Fitting a minibinder to a RelE/ParE family protein

A surface that mixes aromatic rings with charged side chains poses a double problem: a binder must shield the nonpolar groups from water without stranding the polar ones. The target here, a plasmid stabilization system protein of the RelE/ParE family from Capnocytophaga, presented such a surface, with aromatic residues on helix and strand beside lysine-bearing loops. All structures, and all judgments of whether binding rose, fell or held steady, were computed rather than measured.

Target sequence: MSFSLIFHPRAEKELNDIIDYYNVFRENLGFEAYNEIVDYIETLKDFSFVVPKKYEEVRIFFTKRFHFGIHYIVLEELSEVIIIAIINTKQQIKEHQIFNRISDIKD

Starting binder sequence: MKLTEKEKEELAEKIIEWTKKNKKEFIKIVEEYPKITKNIKFKDFDQMLYVFLNFLISGDGLDKKLYDEFQNLDASELSDVLDKMFEIVLKSL

Here is the predicted structure of the unmutated complex.
Amino acid sequence: MSFSLIFHPRAEKELNDIIDYYNVFRENLGFEAYNEIVDYIETLKDFSFVVPKKYEEVRIFFTKRFHFGIHYIVLEELSEVIIIAIINTKQQIKEHQIFNRISDIKD
Amino acid sequence: MKLTEKEKEELAEKIIEWTKKNKKEFIKIVEEYPKITKNIKFKDFDQMLYVFLNFLISGDGLDKKLYDEFQNLDASELSDVLDKMFEIVLKSL
Repeated sequence: MSFSLIFHPRAEKELNDIIDYYNVFRENLGFEAYNEIVDYIETLKDFSFVVPKKYEEVRIFFTKRFHFGIHYIVLEELSEVIIIAIINTKQQIKEHQIFNRISDIKD
Repeated sequence: MKLTEKEKEELAEKIIEWTKKNKKEFIKIVEEYPKITKNIKFKDFDQMLYVFLNFLISGDGLDKKLYDEFQNLDASELSDVLDKMFEIVLKSL
């Protein structure tokens, strides 16, 4: 079963900010980071439900080279995966702030 | 209450030991990889392995005690344990 991917506006902004951040250090490095993150996100179309919930309804899927956590929820009834945050794993994560993004979606 | 590097290594070894006992599940995922991800293109074997290790830590099949240890980790600790699992599995291939 394949799920559709939906980005919360805050996650979409984070992805764009990641591109700009890495391009400061080297030409095309932001593109490499973007491509890796998108490649990982695409697997969630088929594998979203196998990663356990980490906090509340949120699951975290990790990338290797650039060390990001992809925070997402699964709406099984709608066959949707909603990407709610894309955050570097070396940053302190404020789970309640990320979880609150879900209220924007459920309304 | 963050894990030390030694404790992260010990947890990665526990998860790999669990995998050895349940290796049919892991092998099944790897063998079905082309069928499951035929529309998804991985850059290389390392990326594919790391993705499957994310799935391996899914929790449904883990020992209850091991699952509880895993659930207590923050994202930074989880990422570190996953990297150590990757190293252990890669060395054994």

In the starting model, binder helix 3 lay against target Y40, F47, F61 and F62. Helix 4 met the target loop at K53 and K54, and helix 5 reached target F62, K64, T89 and K90. Each mutant was made from, and compared with, the best design so far, called the reference.

The first mutant combined A to V at position 75 with S to T at position 79, both in helix 5, and predicted affinity decreased. Both positions kept their contacts, and valine also reached target T89 and I93, but binder Q71 and L78 lost interactions with target K54. The new side chains both branch at the beta carbon, which may have suited the helix poorly, though their effects could not be separated.

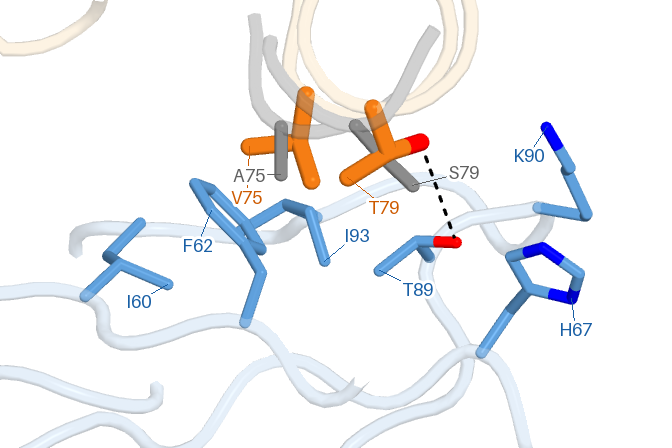
A to V at position 75 and S to T at position 79, with old side chains gray, new ones orange, and target residues, including F62, T89 and I93, blue. The close-ups each come from a single predicted structure, whose polar contacts are dashed; only those that persist from model to model count as bonds in the text.

Replacing L with Q at position 78, in helix 5, left predicted binding about the same. Leucine had touched target K54 and F62, whereas glutamine touched only F62. Its methylene groups apparently covered that ring well enough.

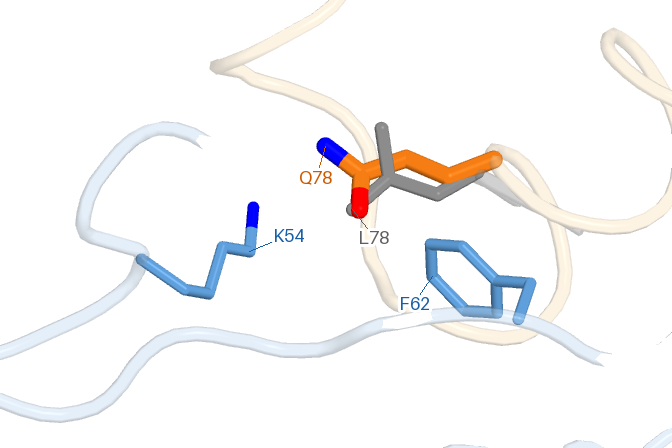
L to Q at position 78, with target K54 and F62.

A to W at position 75 made little difference to predicted affinity. Alanine had met only target F62, while tryptophan also spread over K54, Y55, I60, T89, I93 and E95. However, binder Q71 and L73 lost their backbone hydrogen bonds to target K54, perhaps cancelling the benefit of the added surface.

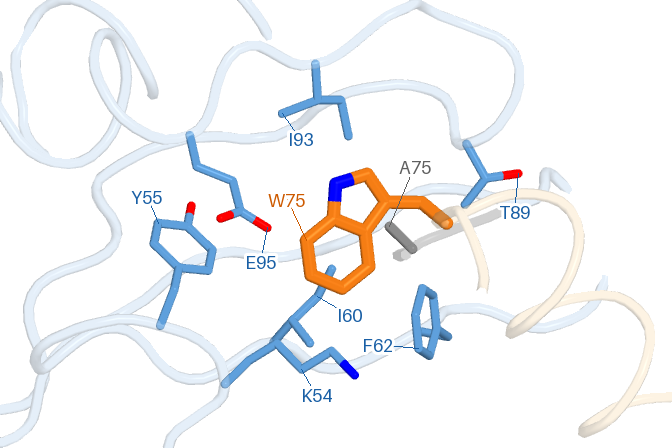
A to W at position 75, with target residues including K54, Y55, F62 and I93.

The mutant with Q to D at position 71, in helix 4, was expected to be a much weaker binder. Glutamine had hydrogen-bonded to the backbone of target K53 and, through its own backbone, to target K54. Aspartate is shorter and its side chain cannot donate a hydrogen bond, which may have mattered in this particular background. No reliable model of the complex emerged to check that idea.

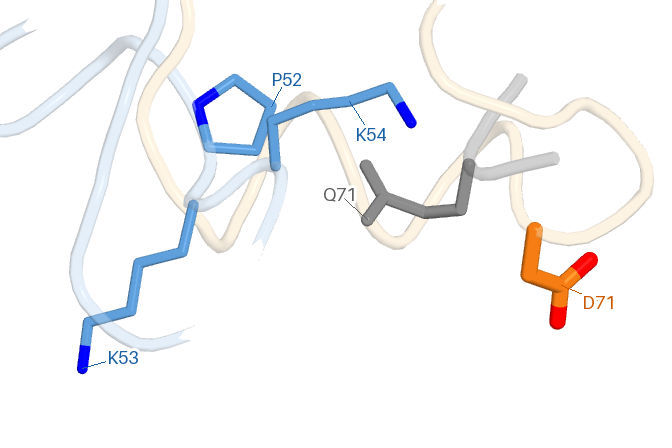
Q to D at position 71, overlaid on the reference pose, with target P52, K53 and K54.

F to E at position 86, in helix 5, was predicted to impair binding severely. The phenylalanine had rested against target K64, and the mutant could not be placed on the target with confidence. Although glutamate might seem a natural partner for lysine, the ring was probably covering the lysine's hydrocarbon stem, a job for which a carboxylate is ill suited.

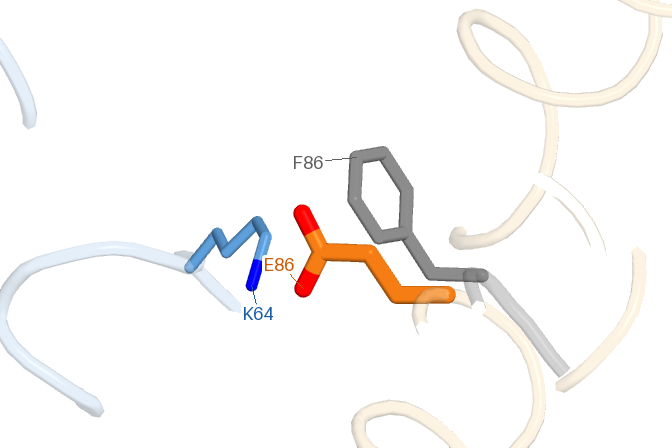
F to E at position 86, overlaid on the reference pose, with target K64.

With S to Q at position 79, predicted affinity increased. Glutamine kept serine's contacts with target F62 and T89, reached H67, and formed hydrogen bonds to T89 and the backbone of T63. The longer side chain seemed to deliver its amide to polar groups beyond the reach of serine. This mutant became the reference.

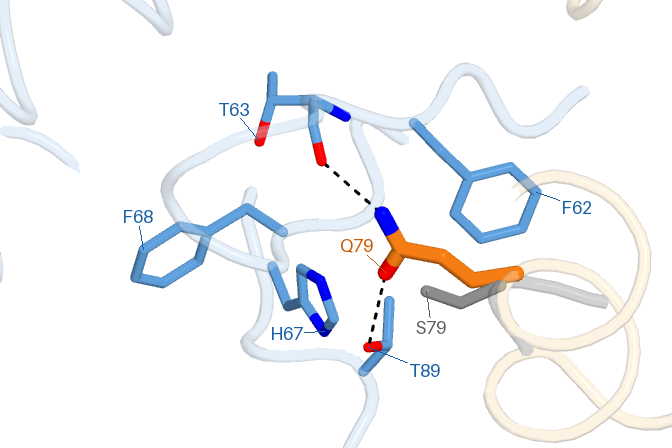
S to Q at position 79, with target F62, T63, H67, F68 and T89.

I to L at position 40, in a binder loop, was predicted to leave binding essentially unchanged. Isoleucine had touched target F47, while leucine found no lasting partner. Nearby, binder F52 lost target F47 and binder F55 regained target V50, so the hydrophobic contacts may simply have been redistributed.

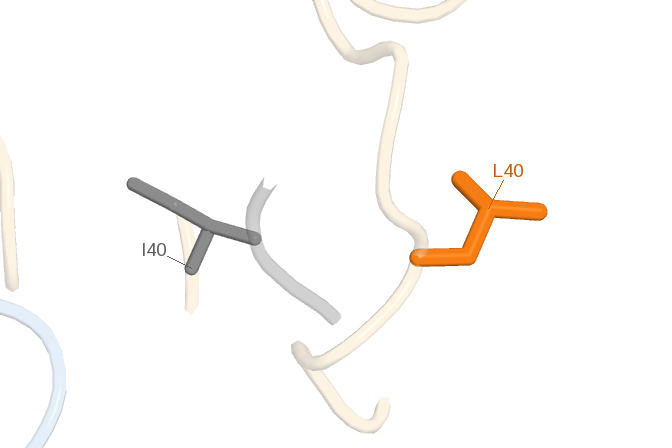
I to L at position 40, with the reference binder overlaid on the new pose and no target residue near enough to draw.

The next mutant paired N to D at position 54, in helix 3, with F to M at position 70, in helix 4, and predicted affinity fell sharply. Asparagine had lain against target F61 and F62 and hydrogen-bonded to the F62 backbone, whereas binder F70 only grazed target K54. The mutant gave no dependable bound structure. Burying a charge beside aromatic rings was a plausible cause, but neither replacement was tested alone.

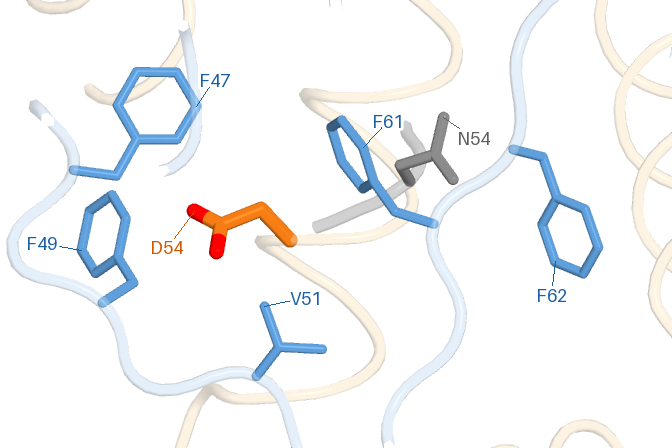
N to D at position 54, overlaid on the reference pose, with target residues including F47, F61 and F62.

D to P at position 83, in helix 5, was predicted to weaken binding greatly. Aspartate had made only glancing contact with target H67, yet the mutant had no trustworthy binding arrangement. Proline lacks the amide hydrogen that a helix needs, so it probably disturbed the scaffold carrying binder Q79, L82 and F86.

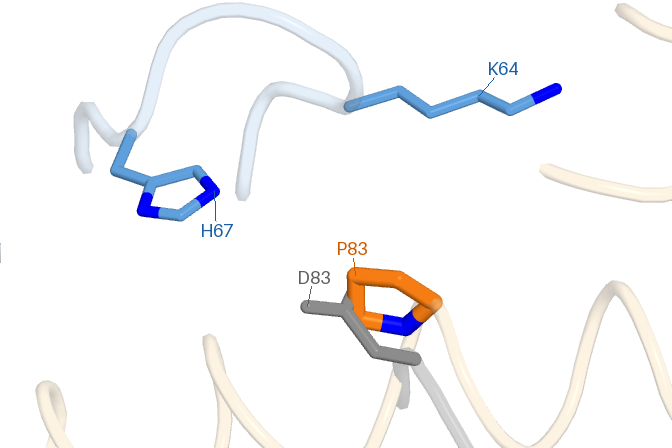
D to P at position 83, with target K64 and H67.

Predicted affinity held roughly steady with Q to H at position 47, in helix 3. Histidine preserved glutamine's contact with target Y40 and added D39, while contacts elsewhere were both gained and lost. One polar side chain appeared able to stand in for another here.

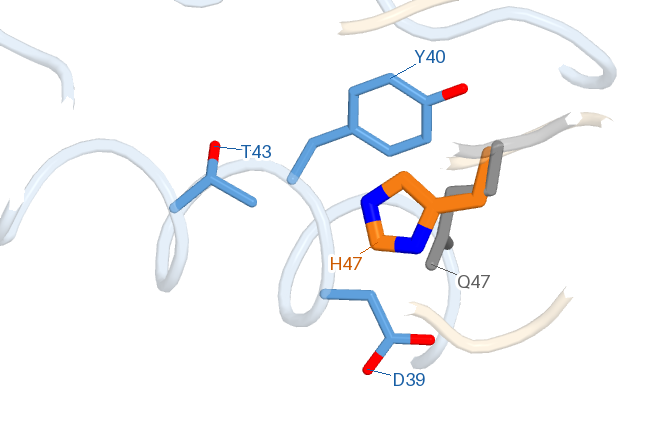
Q to H at position 47, with target D39, Y40 and T43.

The mutant carrying K to L at position 28, in helix 2, was expected to bind about as well as the reference. Neither side chain engaged the target consistently, which probably explained why removing the charge mattered so little.

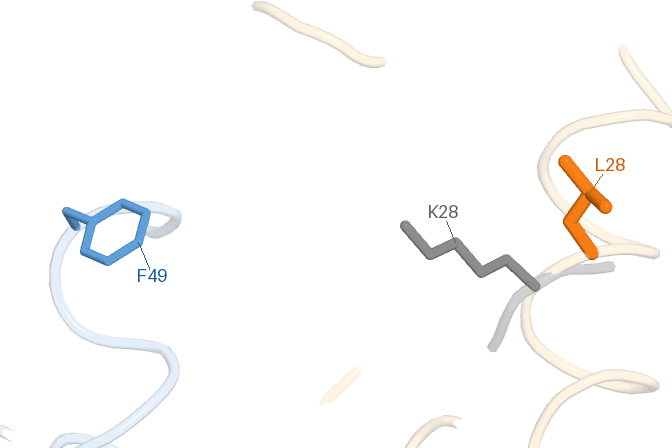
K to L at position 28, with target F49.

Y to F at position 33, also in helix 2, was predicted to strengthen binding greatly. Tyrosine had made no persistent contact, and phenylalanine only brushed target F47. Around it, however, binder I36 and F55 gained contact with target V50, and binder T37 with target F47, although some contacts with target Y40, T43 and T63 lapsed. Removing the hydroxyl may have let this side of the binder settle against the hydrophobic patch. The mutant, now carrying F33 and Q79, became the reference.

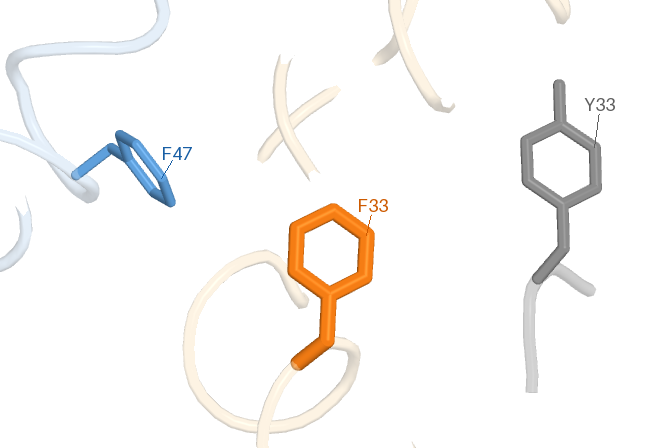
Y to F at position 33, with the previous binder overlaid on the new pose, beside target F47.

I to K at position 40 was predicted to impair binding. In the new reference, this loop isoleucine lay against target T43 and D46. Lysine held neither, despite the negative charge of D46, and binder T37 and V51 lost contact with target F47. Since leucine had earlier given up direct contact without evident cost, the penalty may have come from placing a charge near the hydrophobic patch.

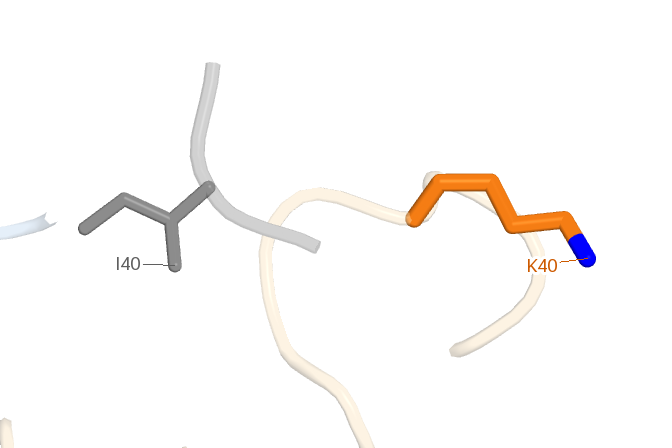
I to K at position 40, with the reference binder overlaid on the new pose and no target residue near enough to draw.

Predicted affinity decreased steeply with Q to V at position 47. Valine touched target Y40 just as glutamine had, so the direct contact did not explain the result. Elsewhere, contacts shifted away from target D46, F47 and V50 and toward Y40, F62 and T63. Unlike glutamine and histidine, valine is nonpolar and beta-branched, and it may have altered how helix 3 sat.

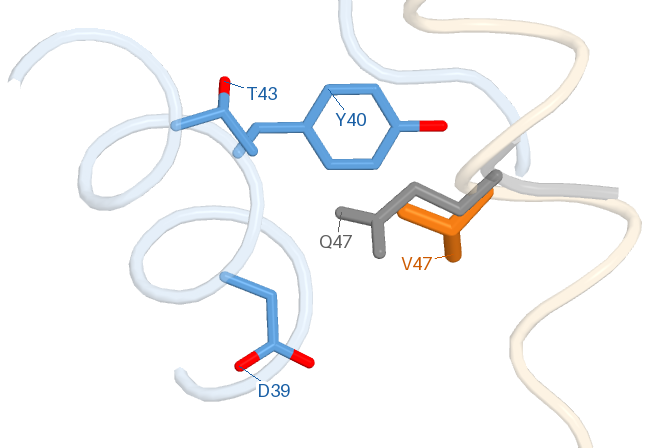
Q to V at position 47, with target D39, Y40 and T43.

D to W at position 83 gave a mutant expected to be a far weaker binder. By this stage the aspartate formed a salt bridge with target K64 and a hydrogen bond with target H67. Tryptophan merely leaned against K64. Bulk was apparently a poor substitute for these polar interactions, even with a new salt bridge between binder K43 and target D39.

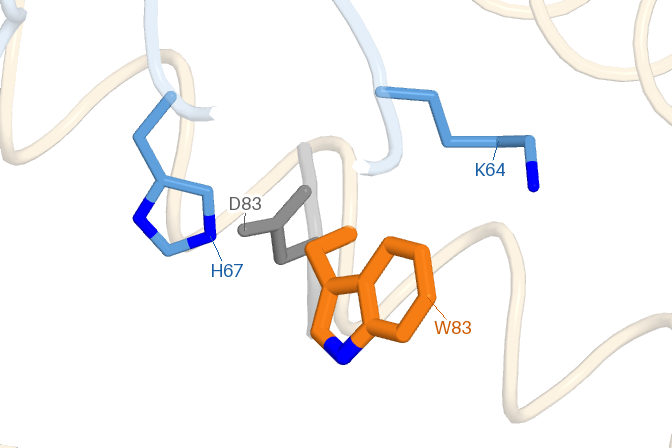
D to W at position 83, with target K64 and H67.

L to P at position 78 was predicted to weaken binding markedly. Proline kept leucine's contact with target F62, but the binder shifted, its A75 leaving that ring and its F70 losing a backbone hydrogen bond to target K54. Because glutamine had been tolerated here, distortion of helix 5 was a likelier cause than the loss of leucine.

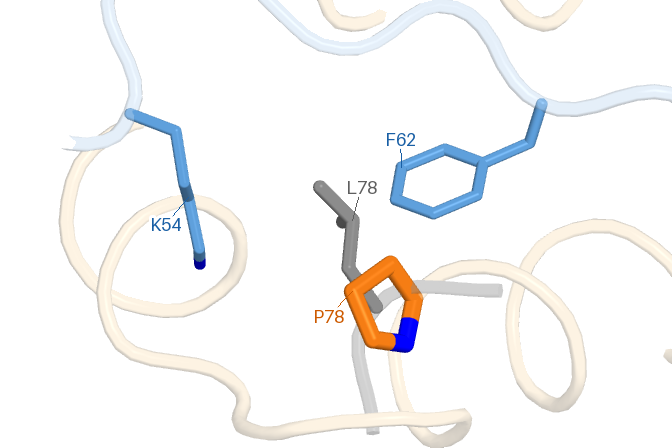
L to P at position 78, with target K54 and F62.

Together, N to Q at position 54 and L to Q at position 78 were predicted to improve binding. In the reference, binder N54 touched target F47 and F61 but no longer hydrogen-bonded to the F62 backbone. Binder Q54 restored that bond while lying against target F61 and F62, and binder Q78 kept target F62 and added K54. The longer amide at position 54 may have helped, since Q78 alone had been neutral in the starting design, but neither replacement was isolated in this background. Both were carried into the new reference.

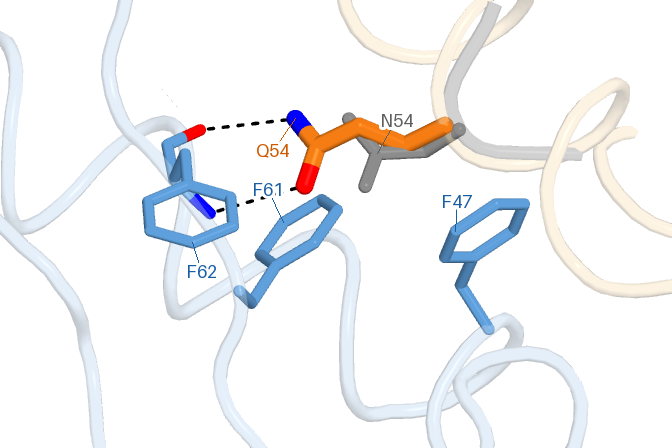
N to Q at position 54, with target F47, F61 and F62.

Combining Q to D at position 71 with L to Q at position 73, in the loop after helix 4, left predicted affinity about the same. The hydrogen bond to the target K53 backbone disappeared, but both positions still bonded to target K54 through their own backbones, and binder I36 gained target F47. Aspartate at position 71 had been very costly in the starting design. Either Q73 compensated for it, or the intervening replacements had made the interface more forgiving. The reference was retained.

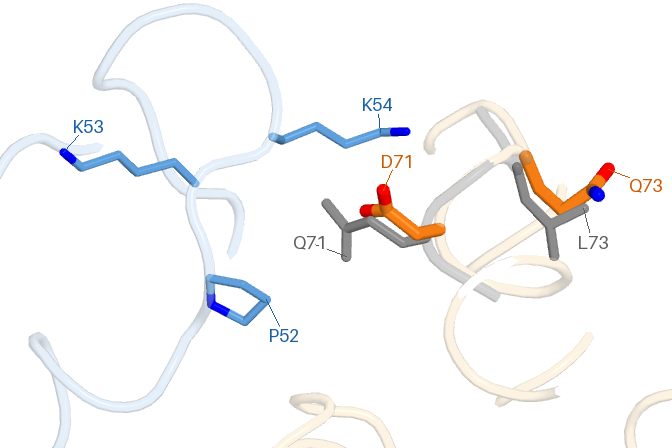
Q to D at position 71 and L to Q at position 73, with target P52, K53 and K54.

The best design overall therefore carried Y to F at position 33, N to Q at position 54, L to Q at position 78 and S to Q at position 79. It was expected to be a much stronger binder than the starting design, and its interface was modelled with confidence.

Final binder sequence: MKLTEKEKEELAEKIIEWTKKNKKEFIKIVEEFPKITKNIKFKDFDQMLYVFLQFLISGDGLDKKLYDEFQNLDASEQQDVLDKMFEIVLKSL

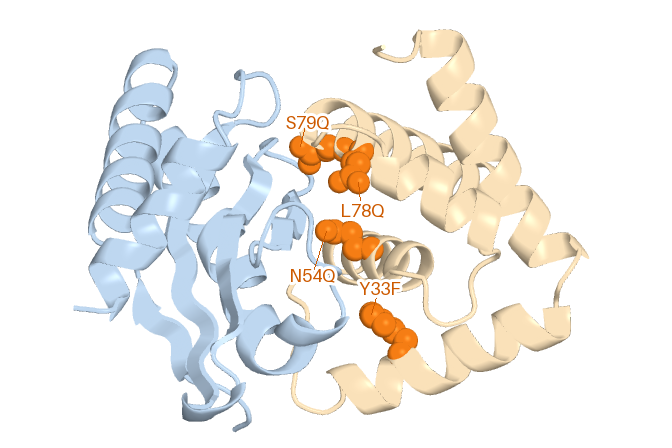
The final complex, with the target pale blue, the binder pale orange, and side chains that differ from the start shown as orange spheres.

Taken together, the predictions favored a hydrophobic center supported by well-placed amides. Binder Y50, V51 and F55 covered the target surface formed by Y40, F47, V50, F61 and F62, flanked by binder I36 and an aliphatic residue at position 40, with phenylalanine preferred to tyrosine at position 33. Binder A75, Q78 and L82 gathered around target F62. Glutamines at binder positions 54 and 79 reached the target backbone at F62 and T63, while positions 71 and 73 held target K54 through their main chain. Toward the edges, the models favored glutamine or histidine at binder position 47, aspartate at 83 near target H67, and phenylalanine at 86 against target K64, with glutamine the safer choice at 71.

The predictions disfavored proline in helix 5 and, in the binder positions tested, lysine at 40, valine at 47, tryptophan at 83 and glutamate at 86, along with the pairs V75 with T79 and D54 with M70. Neither added bulk nor a nearby opposite charge was enough by itself to raise predicted affinity. The models favored side chains whose length and polarity matched the neighboring target groups while leaving the binder's helices intact.